Interviewer: The target here is a CARDB domain-containing protein from Methanobacterium. Its site mixes greasy and aromatic side chains with glycine-rich strand backbone and an acidic residue. How does one small protein satisfy all of that?
Target sequence: MKATQTGPSTAKKGTSITINGSVTNHGSSAVADVKASGQDFIRNLGTLNPGQTQTFTYQVYIPTDKEVQADFGDNATVSNPLYIGGFAVTCTDSNGSIRTLNSNHLNINLS
Starting binder: DKRYFSFNGGPPFEILEAEVEEDDLGVLTYYLRAVEPDSDYIEEFVVKVSKKGKIHVFEHKEYPQ

Here is the predicted structure of the unmutated complex.
Amino acid sequence: MKATQTGPSTAKKGTSITINGSVTNHGSSAVADVKASGQDFIRNLGTLNPGQTQTFTYQVYIPTDKEVQADFGDNATVSNPLYIGGFAVTCTDSNGSIRTLNSNHLNINLS
Amino acid sequence: DKRYFSFNGGPPFEILEAEVEEDDLGVLTYYLRAVEPDSDYIEEFVVKVSKKGKIHVFEHKEYPQ
């Protein structure tokens, strides 16, 4: 099992961006109950047979400096690059065992 | 029993070291050293949590274990 995500390399503060997630079963046995999850999303991907890939998308809103300052103080600015944590995947293997894995994280350069 | 932290939709990190400060606005600053499951890298974060519960990563670094 492998999980990856991709997104834009650059983005503007105050916009939403789309992150593309991908989960592939590189094993020789089917895995069941595949679920991808993050802070604000859950995706039920079902069963992945050997060699099968499922994809999905989710949105991330990038705050402005004013929004960050409202929450964190007048000296705060939006971090640059912006860190986006990897999503988590759970599944049930052919033996009935629960397996977990994580995708890569992203760093988005803000303009 | 487990010290895990998750933000920005990411998987829970296993916390190796944590330090927290609170400022006069009620903002908590976490200085974290953590590891993702199955990763060869240690992650370092500076994360702030506002009084209203907003979370933002202000610094992130990683280096090999």
């Amino acid at each position: 099992m492998k999980a990856t995500q991709t997104g834009p390399s650059t983005a503007k503060k105050g916009t939403s961006i789309t992150i593309n997630g991908s989960v592939t079963n590189h094993g020789s046995s089917a895995v069941a109950d595949v679920k991808a999850s993050g802070q604000d999303f859950i995706r039920n991907l079902g069963t992945l047979n050997p060699g099968q890939t499922q994809t999905f998308t989710y949105q991330v809103y990038i705050p402005t400096d004013k929004e960050v300052q409202a929450d964190f103080g007048d000296n705060a600015t939006v971090s640059n690059p912006l860190y986006i944590g990897g999503f988590a995947v759970t599944c049930t293997d052919s033996n009935g065992s629960i397996r977990t894995l994580n995708s890569n994280h992203l760093n988005i350069n803000l303009s | 029993d487990k010290r895990y932290f998750s933000f920005n939709g990411g998987p829970p990190f296993e916390i190796l070291e944590a330090e927290v400060e609170e400022d006069d606005l009620g903002v908590l600053t976490y200085y974290l050293r953590a590891v993702e499951p199955d990763s060869d890298y240690i992650e370092e974060f500076v994360v702030k949590v506002s009084k209203k519960g907003k979370i933002h990563v202000f610094e992130h670094k990683e280096y090999p274990q």

Designer: By matching each patch with its own chemistry. On the target, Val68, Phe72 and Ala76 form a greasy patch beside the acidic Asp71. Tyr83 is a separate aromatic platform, and Gly86 and Ser79 offer backbone to hydrogen-bond with. In the starting binder, Phe58 covers the greasy patch, Lys54 sits by Asp71, Phe7 and Phe45 meet Tyr83, and Gly10 pairs with Gly86 backbone to backbone. Every structure and every verdict we discuss is computed; nobody has measured any of it.

Interviewer: Take the first candidate, E43K with E62D. If it were built, would it beat the reference, which is still the starting binder?

Designer: Probably not; it is predicted to fall short, so the reference stays. Binder Glu43, on strand 4, has no steady target contact, and Glu62, on the last strand, only grazes target His105. The variant's predicted placement is unreliable, so the contacts don't explain the result.

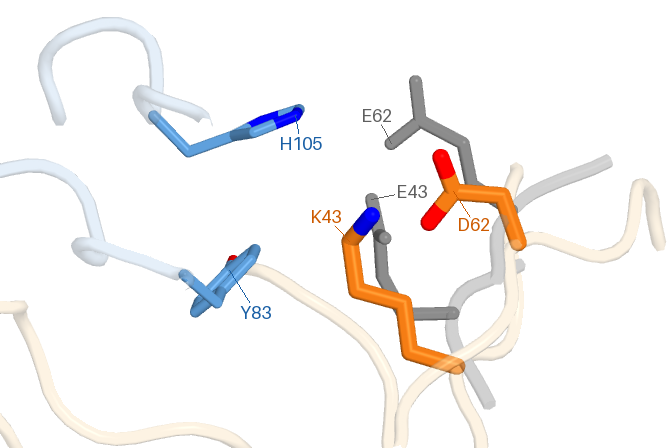
E43K and E62D near target Tyr83 and His105, with the old side chains gray, the new ones orange and the target's residues blue. These views use one predicted model apiece and draw its polar contacts as dashes; a bond that most other predictions lack is treated as absent in the text.

Interviewer: What happens to binding with L25F and S50F?

Designer: It probably deteriorates, and the reference stands. Leu25, in a loop, lightly touches target Gly73, while Ser50, on strand 4, packs against Asp71 and Phe72. No trustworthy placement emerges for the pair. Phenylalanine is much larger than serine, so crowding at position 50 is one possible reason.

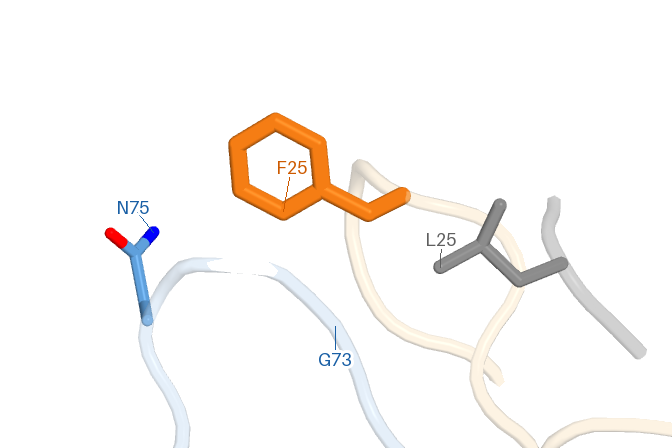
L25F, laid onto the earlier design's pose, near target Gly73 and Asn75.

Interviewer: Is P12I, on strand 2, worse or better?

Designer: Better, by prediction, and it becomes the reference. Pro12 has no steady contact. Ile12 packs on target Ala88 and Thr100, and its backbone hydrogen-bonds to Asn102. Neighboring Pro11 also gains contact with Gly85. Isoleucine's larger greasy side chain plausibly suits this spot.

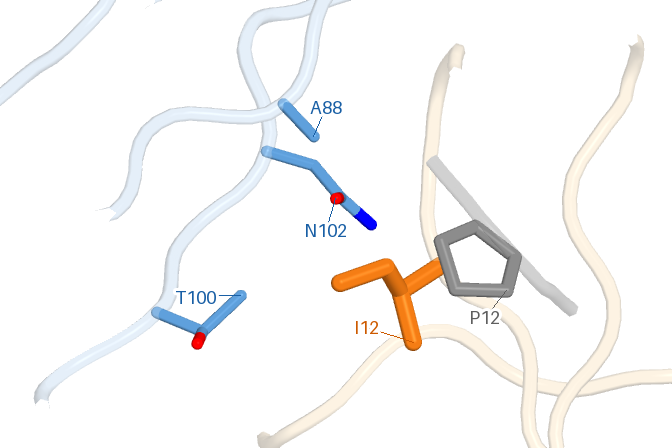
P12I beside target Ala88, Thr100 and Asn102.

Interviewer: Next, D1S and P11A. Do they weaken or strengthen the association?

Designer: They are predicted to strengthen it, and both carry forward. Residue 1 has no steady contact in either version. Pro11 packs on target Gly85, Gly86 and Asn102; Ala11 keeps the last two and adds a backbone-to-backbone hydrogen bond with Gly86. Alanine's backbone is freer to hydrogen-bond than proline's, which may help, though the replacements aren't tested separately. Phe7 loses its packing on Tyr83.

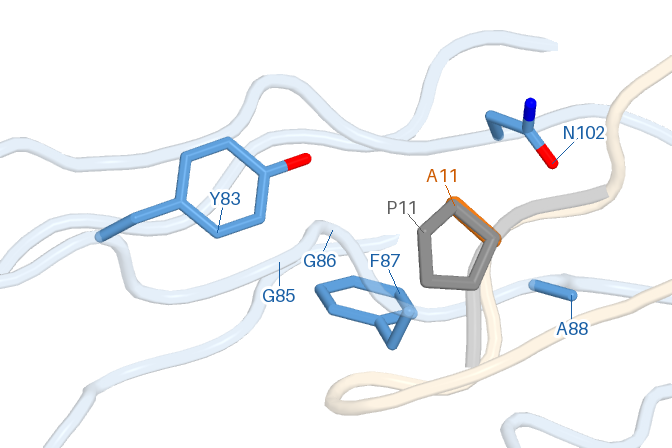
P11A among target Gly85, Gly86 and Asn102.

Interviewer: F7L, Y30F and I55T together: gain, loss or no change?

Designer: A predicted gain, so all three join the reference. Phe7, on strand 1, is only grazing target Gln39 by now, and Leu7 has no steady contact. Residue 30, on strand 3, touches nothing steadily before or after, and residue 55, on strand 5, brushes Phe72 both times. The contacts leave this improvement unexplained.

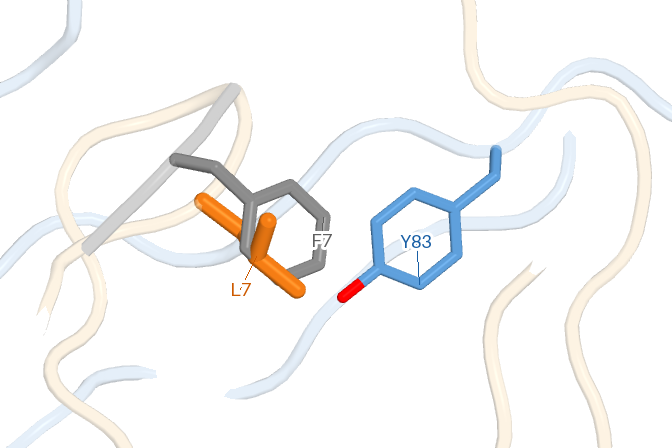
F7L near target Tyr83.

Interviewer: Now K48N, on strand 4. Would it beat the reference?

Designer: Probably not; the model places it behind, and Lys48 stays. Both side chains pack on target Phe72. Elsewhere His56 gains Val78, while Ile12 loses Ala88. Asparagine is shorter and uncharged, so losing lysine's reach or charge may matter.

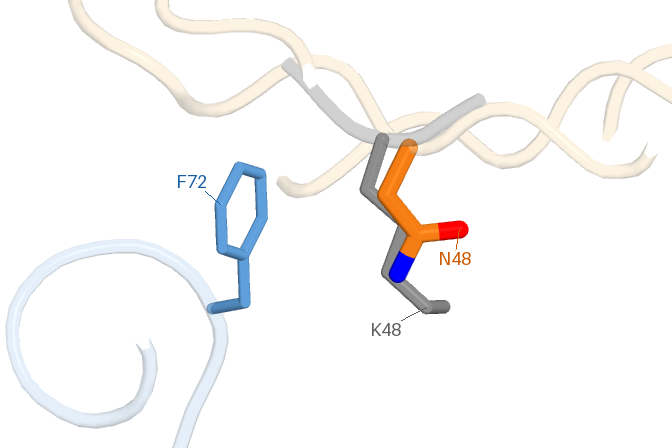
K48N against target Phe72.

Interviewer: And K48P, at the same position?

Designer: Binding probably deteriorates, this time by a wide margin, so Lys48 remains. Pro48 still packs on Phe72. His56 gains Val78 and Val57 gains a backbone hydrogen bond to Ser79, but Phe58 loses Val68. Like asparagine, proline lacks lysine's long charged chain; its rigid backbone may add to the trouble within a strand.

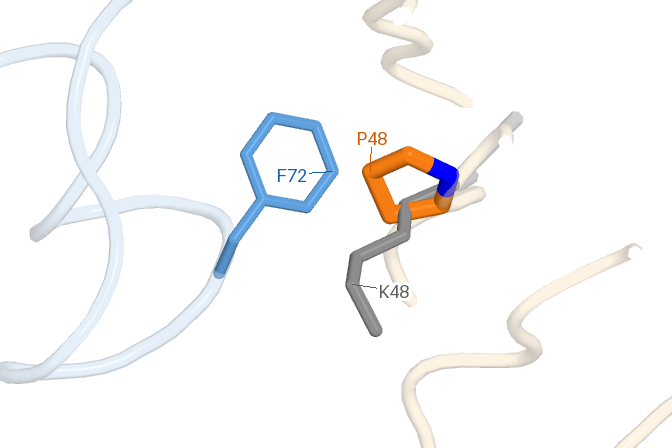
K48P against target Phe72.

Interviewer: Is binding worse or better with E36R, P37I and H60K?

Designer: Far worse, by prediction, and none is kept. In the reference, loop residue Glu36 hydrogen-bonds to target Asn102 and packs on it, and Pro37 touches it lightly. His60, on strand 5, packs on Tyr83 and His105. The variant has no dependable placement. Lysine lacks histidine's aromatic ring, which may count against it beside Tyr83, but the three effects can't be separated.

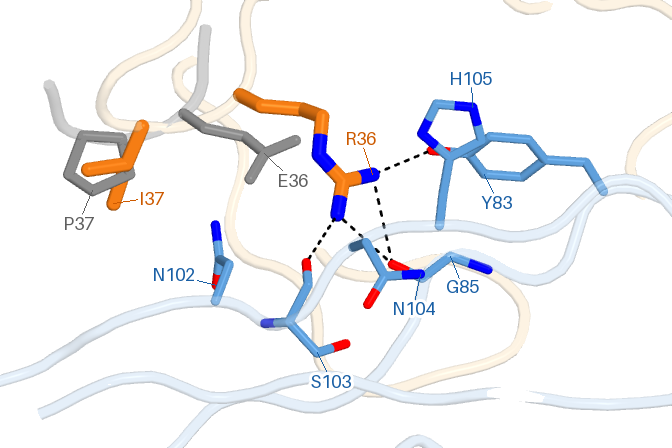
E36R and P37I near target Asn102, Ser103 and His105.

Interviewer: Does the S1D, Y31H and H56M candidate weaken or strengthen the association?

Designer: Neither; it is predicted to be about level, and the reference is unchanged. Residues 1 and 31 make no steady contact in either version. On strand 5, the His56 side chain hydrogen-bonds to the backbone of target Ser79 and packs on Phe72. Met56 gives up that bond but packs on Val68, Phe72 and Val78. Lys54 gains a salt bridge with Asp71, while Phe58 loses Ala76. Extra greasy contact may roughly offset the lost hydrogen bond.

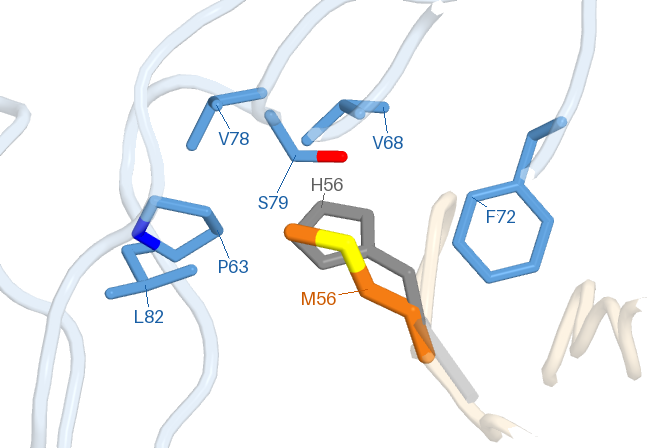
H56M among target Val68, Phe72, Val78 and Ser79.

Interviewer: G9T, G10I and S50K: gain, loss or no change?

Designer: A loss, and a large one in the predictions; the reference holds. Gly9 and Gly10 pair backbone to backbone with target Phe87 and Gly86, and Ser50 packs on Asp71 and Phe72. The variant's position can't be predicted with confidence. Threonine and isoleucine add bulk where glycine has no side chain, so crowding is plausible, though Lys50 may contribute.

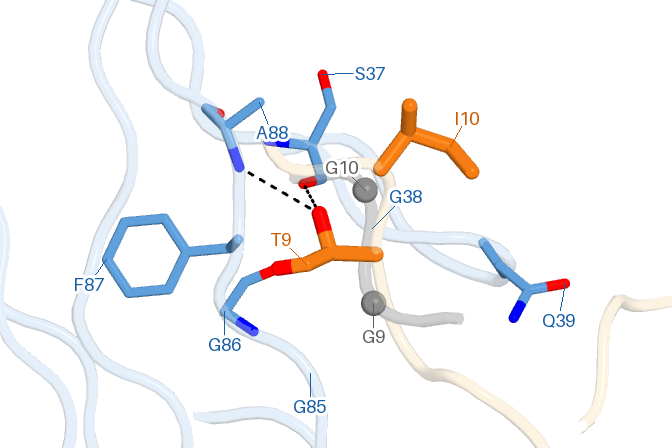
G9T and G10I along target Gln39, Gly85, Gly86 and Phe87.

Interviewer: If L25F, F45M and K54R were built together, would they win?

Designer: Probably not; the candidate is predicted to fall far short and is dropped. Arg54 keeps Lys54's packing on target Asp71 and adds a salt bridge. Asn8 and Gly9 also gain backbone hydrogen bonds to Gln39. But Leu25's light touch on Phe72 and Gly73 disappears, and Met45 loses Phe45's packing on Tyr83. Losing an aromatic partner for Tyr83 may outweigh the gains.

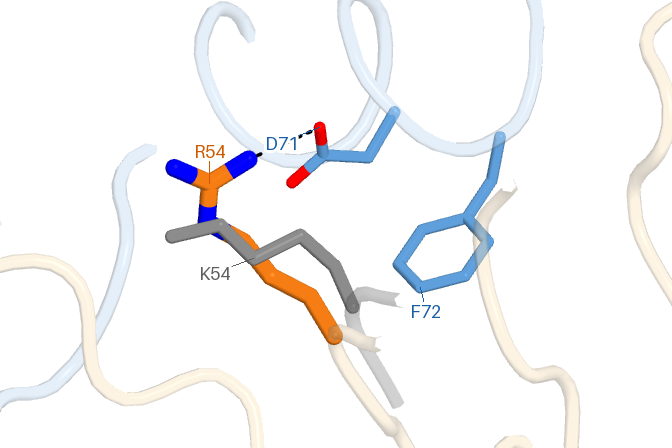
K54R beside target Asp71 and Phe72.

Interviewer: What happens to binding with G9N, S50L and F58I?

Designer: It probably deteriorates badly, so the reference stays. Gly9 pairs with the backbone of target Phe87, Ser50 packs on Asp71 and Phe72, and Phe58 fills the patch of Val68, Phe72 and Ala76. No firm placement survives the change. All three positions carry contacts, so the blame can't be assigned; the loss of Phe58's aromatic ring is one candidate.

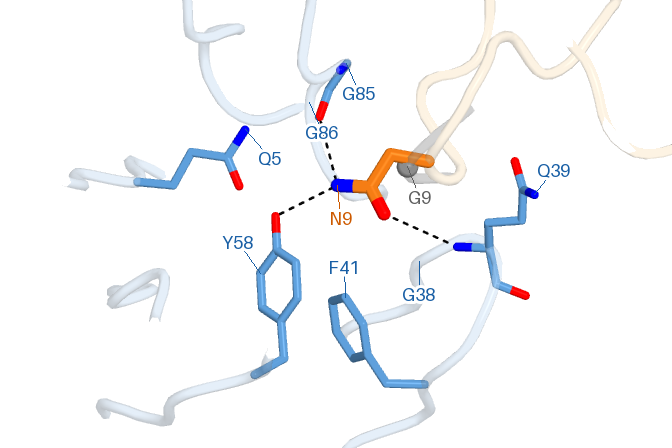
G9N near target Gln39, Gly85 and Gly86.

Interviewer: Worse or better with I12L and F58Y?

Designer: Worse, by prediction; neither is adopted. Leu12 keeps the backbone hydrogen bond to target Asn102 but loses Ala88. Tyr58 leaves Val68, Phe72 and Ala76 and packs on Ser79. Its side chain hydrogen-bonds to the backbone of Thr77, and its own backbone bonds to Ser79, as Val57's now does too. Tyrosine's polar hydroxyl may suit the greasy patch less well than plain phenylalanine.

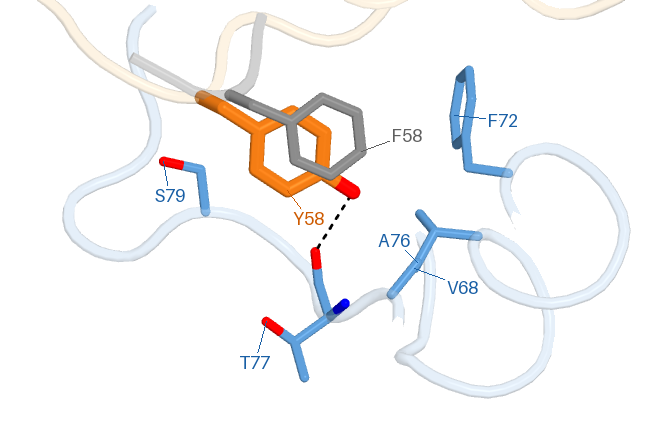
F58Y among target Val68, Phe72, Ala76, Thr77 and Ser79.

Interviewer: Do N8D and G10H weaken or strengthen the association?

Designer: They are predicted to weaken it severely, so the glycine and asparagine stay. Asp8 packs on target Gln39, which Asn8 merely grazes, and Val57 gains a backbone bond to Ser79. But His10 loses Gly10's backbone pairing with Gly86 and only skims the residues around it. Histidine's bulk may be what disturbs this strand.

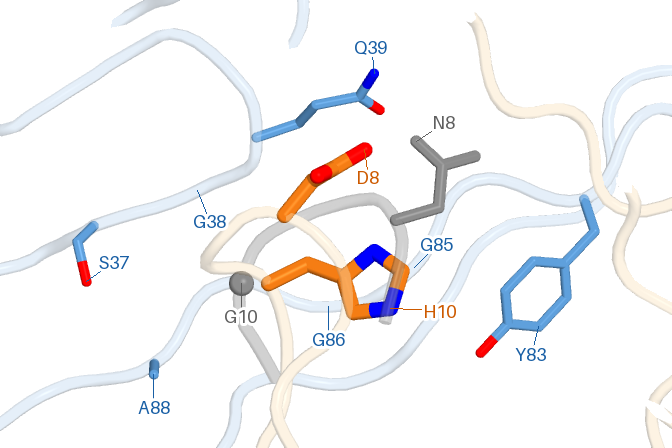
N8D and G10H near target Gln39, Gly85 and Gly86.

Interviewer: R3E and A11P: gain, loss or no change?

Designer: A predicted loss; the reference keeps Arg3 and Ala11. Residue 3 has no steady contact either way. Pro11 regains packing on target Gly85 and holds Gly86 and Asn102, and Ile12 gains Thr100, yet the backbone bond with Gly86 goes. That fits proline's limited backbone hydrogen bonding, although R3E may share the blame.

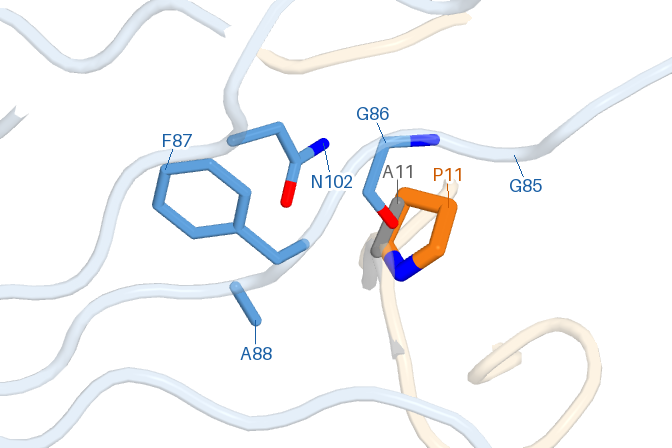
A11P beside target Gly85, Gly86 and Asn102.

Interviewer: Would V47I with E62T beat the reference?

Designer: Most likely, yes, and both replacements carry forward. Residue 47, on strand 4, never touches the target steadily, and Thr62 gives up Glu62's faint contact with His105. Elsewhere Gly9's backbone bonds to Ser37 and His56 packs on Val78. How the replacements would cause those changes isn't clear from the contacts.

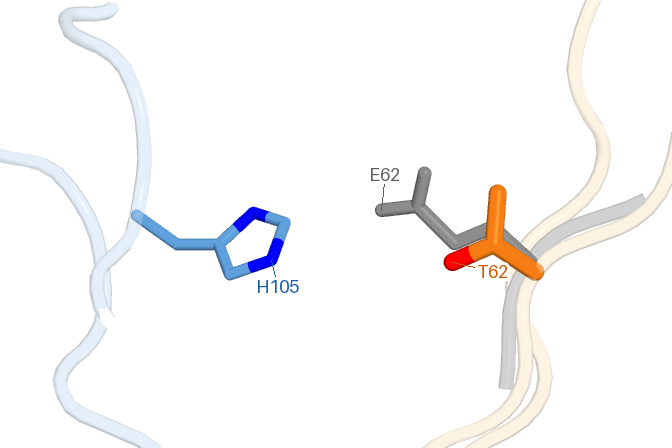
E62T near target His105.

Interviewer: What happens with G10L and V49T?

Designer: Binding probably deteriorates sharply, and the reference stands. Leu10 packs on target Tyr83, whereas Gly10 lightly touches several strand residues, including Gly86. Asn8 loses its backbone pairing and packing with Gln39, and Gly9 loses its bond to Ser37. Residue 49 brushes Phe72 in both versions. Leucine's bulk may push the neighboring loop away.

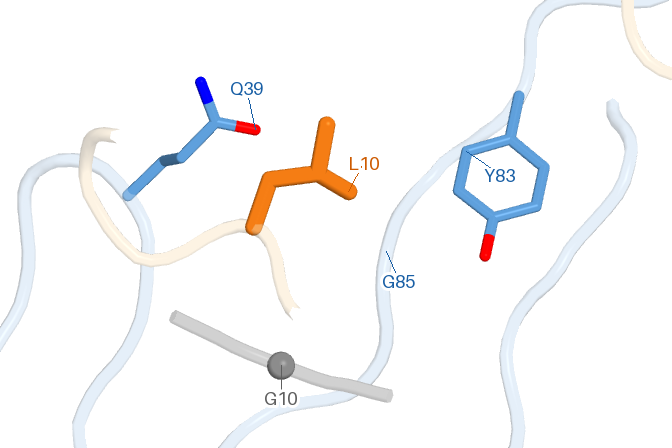
G10L, with the old binder laid onto the new pose, near target Gln39, Tyr83 and Gly85.

Interviewer: And L7S with H60W, worse or better?

Designer: Far worse, by prediction, so Leu7 and His60 remain. Leu7 now packs on target Tyr83; Ser7 only grazes Gln39 and Gly85. Trp60 keeps His60's packing on Tyr83 and His105. Gly9, Gly10 and Val57 gain backbone bonds to Gln39, Gly86 and Ser79, but Asn8 loses its packing on Gln39 and Gly9 its bond to Ser37. Serine is small and polar, a poor greasy partner for Tyr83, though H60W isn't cleared.

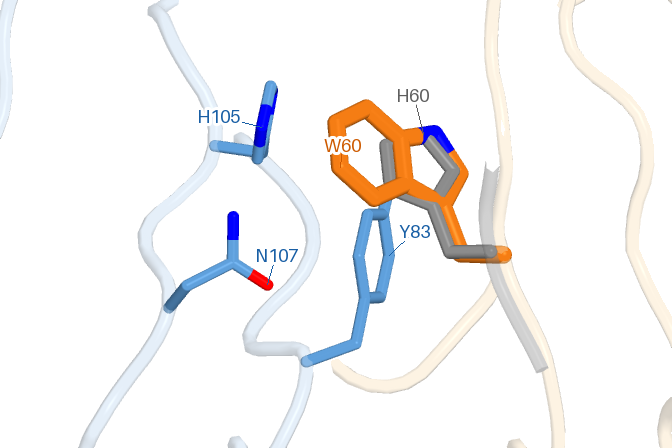
H60W beside target Tyr83 and His105.

Interviewer: Which design is the overall best?

Designer: The one carrying V47I and E62T on top of the earlier accepted replacements. It is predicted to bind far better than the starting binder.
Final binder: SKRYFSLNGGAIFEILEAEVEEDDLGVLTFYLRAVEPDSDYIEEFVIKVSKKGKTHVFEHKTYPQ

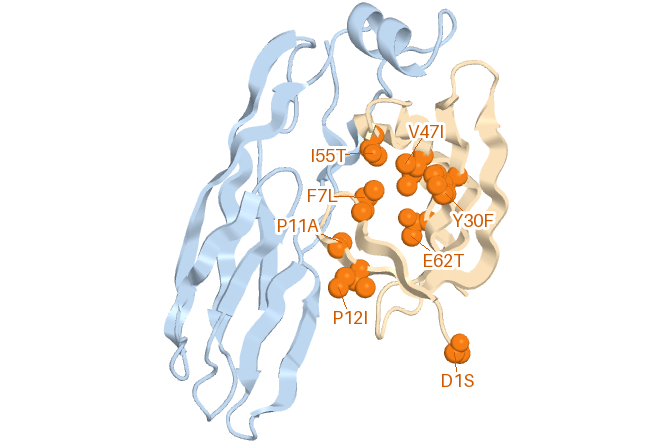
The whole final complex, target pale blue and binder pale orange, with the side chains that differ from the start as orange spheres.

Interviewer: So what does this target want from a binder?

Designer: The predictions favor phenylalanine at 58, against Val68, Phe72 and Ala76; isoleucine and tyrosine both fare worse there, though always alongside other replacements. They favor keeping lysine at 48, the clearest lesson, since asparagine and proline each fail alone. Isoleucine at 12 is also supported by itself over proline.

Near Gly86, they favor glycine at 10: isoleucine, histidine and leucine all come with large losses, if never alone. Glycine at 9 and alanine at 11 look sensible too, with the same caution. For Tyr83, a greasy residue at 7 and phenylalanine at 45 seem best, with histidine at 60 beside them. Small serine suits position 50, next to Asp71 and Phe72, where phenylalanine, lysine and leucine all appear in losing combinations. Lysines at 52 and 54 offer positive charge to Asp71, and Glu36 hydrogen-bonds to Asn102. Position 56 looks more tolerant, as methionine roughly matches histidine.

What to avoid is bulk on the glycine strand, proline at 11 or 12, and trading away greasy contacts just to collect hydrogen bonds. Several losing candidates gain bonds and still rank lower.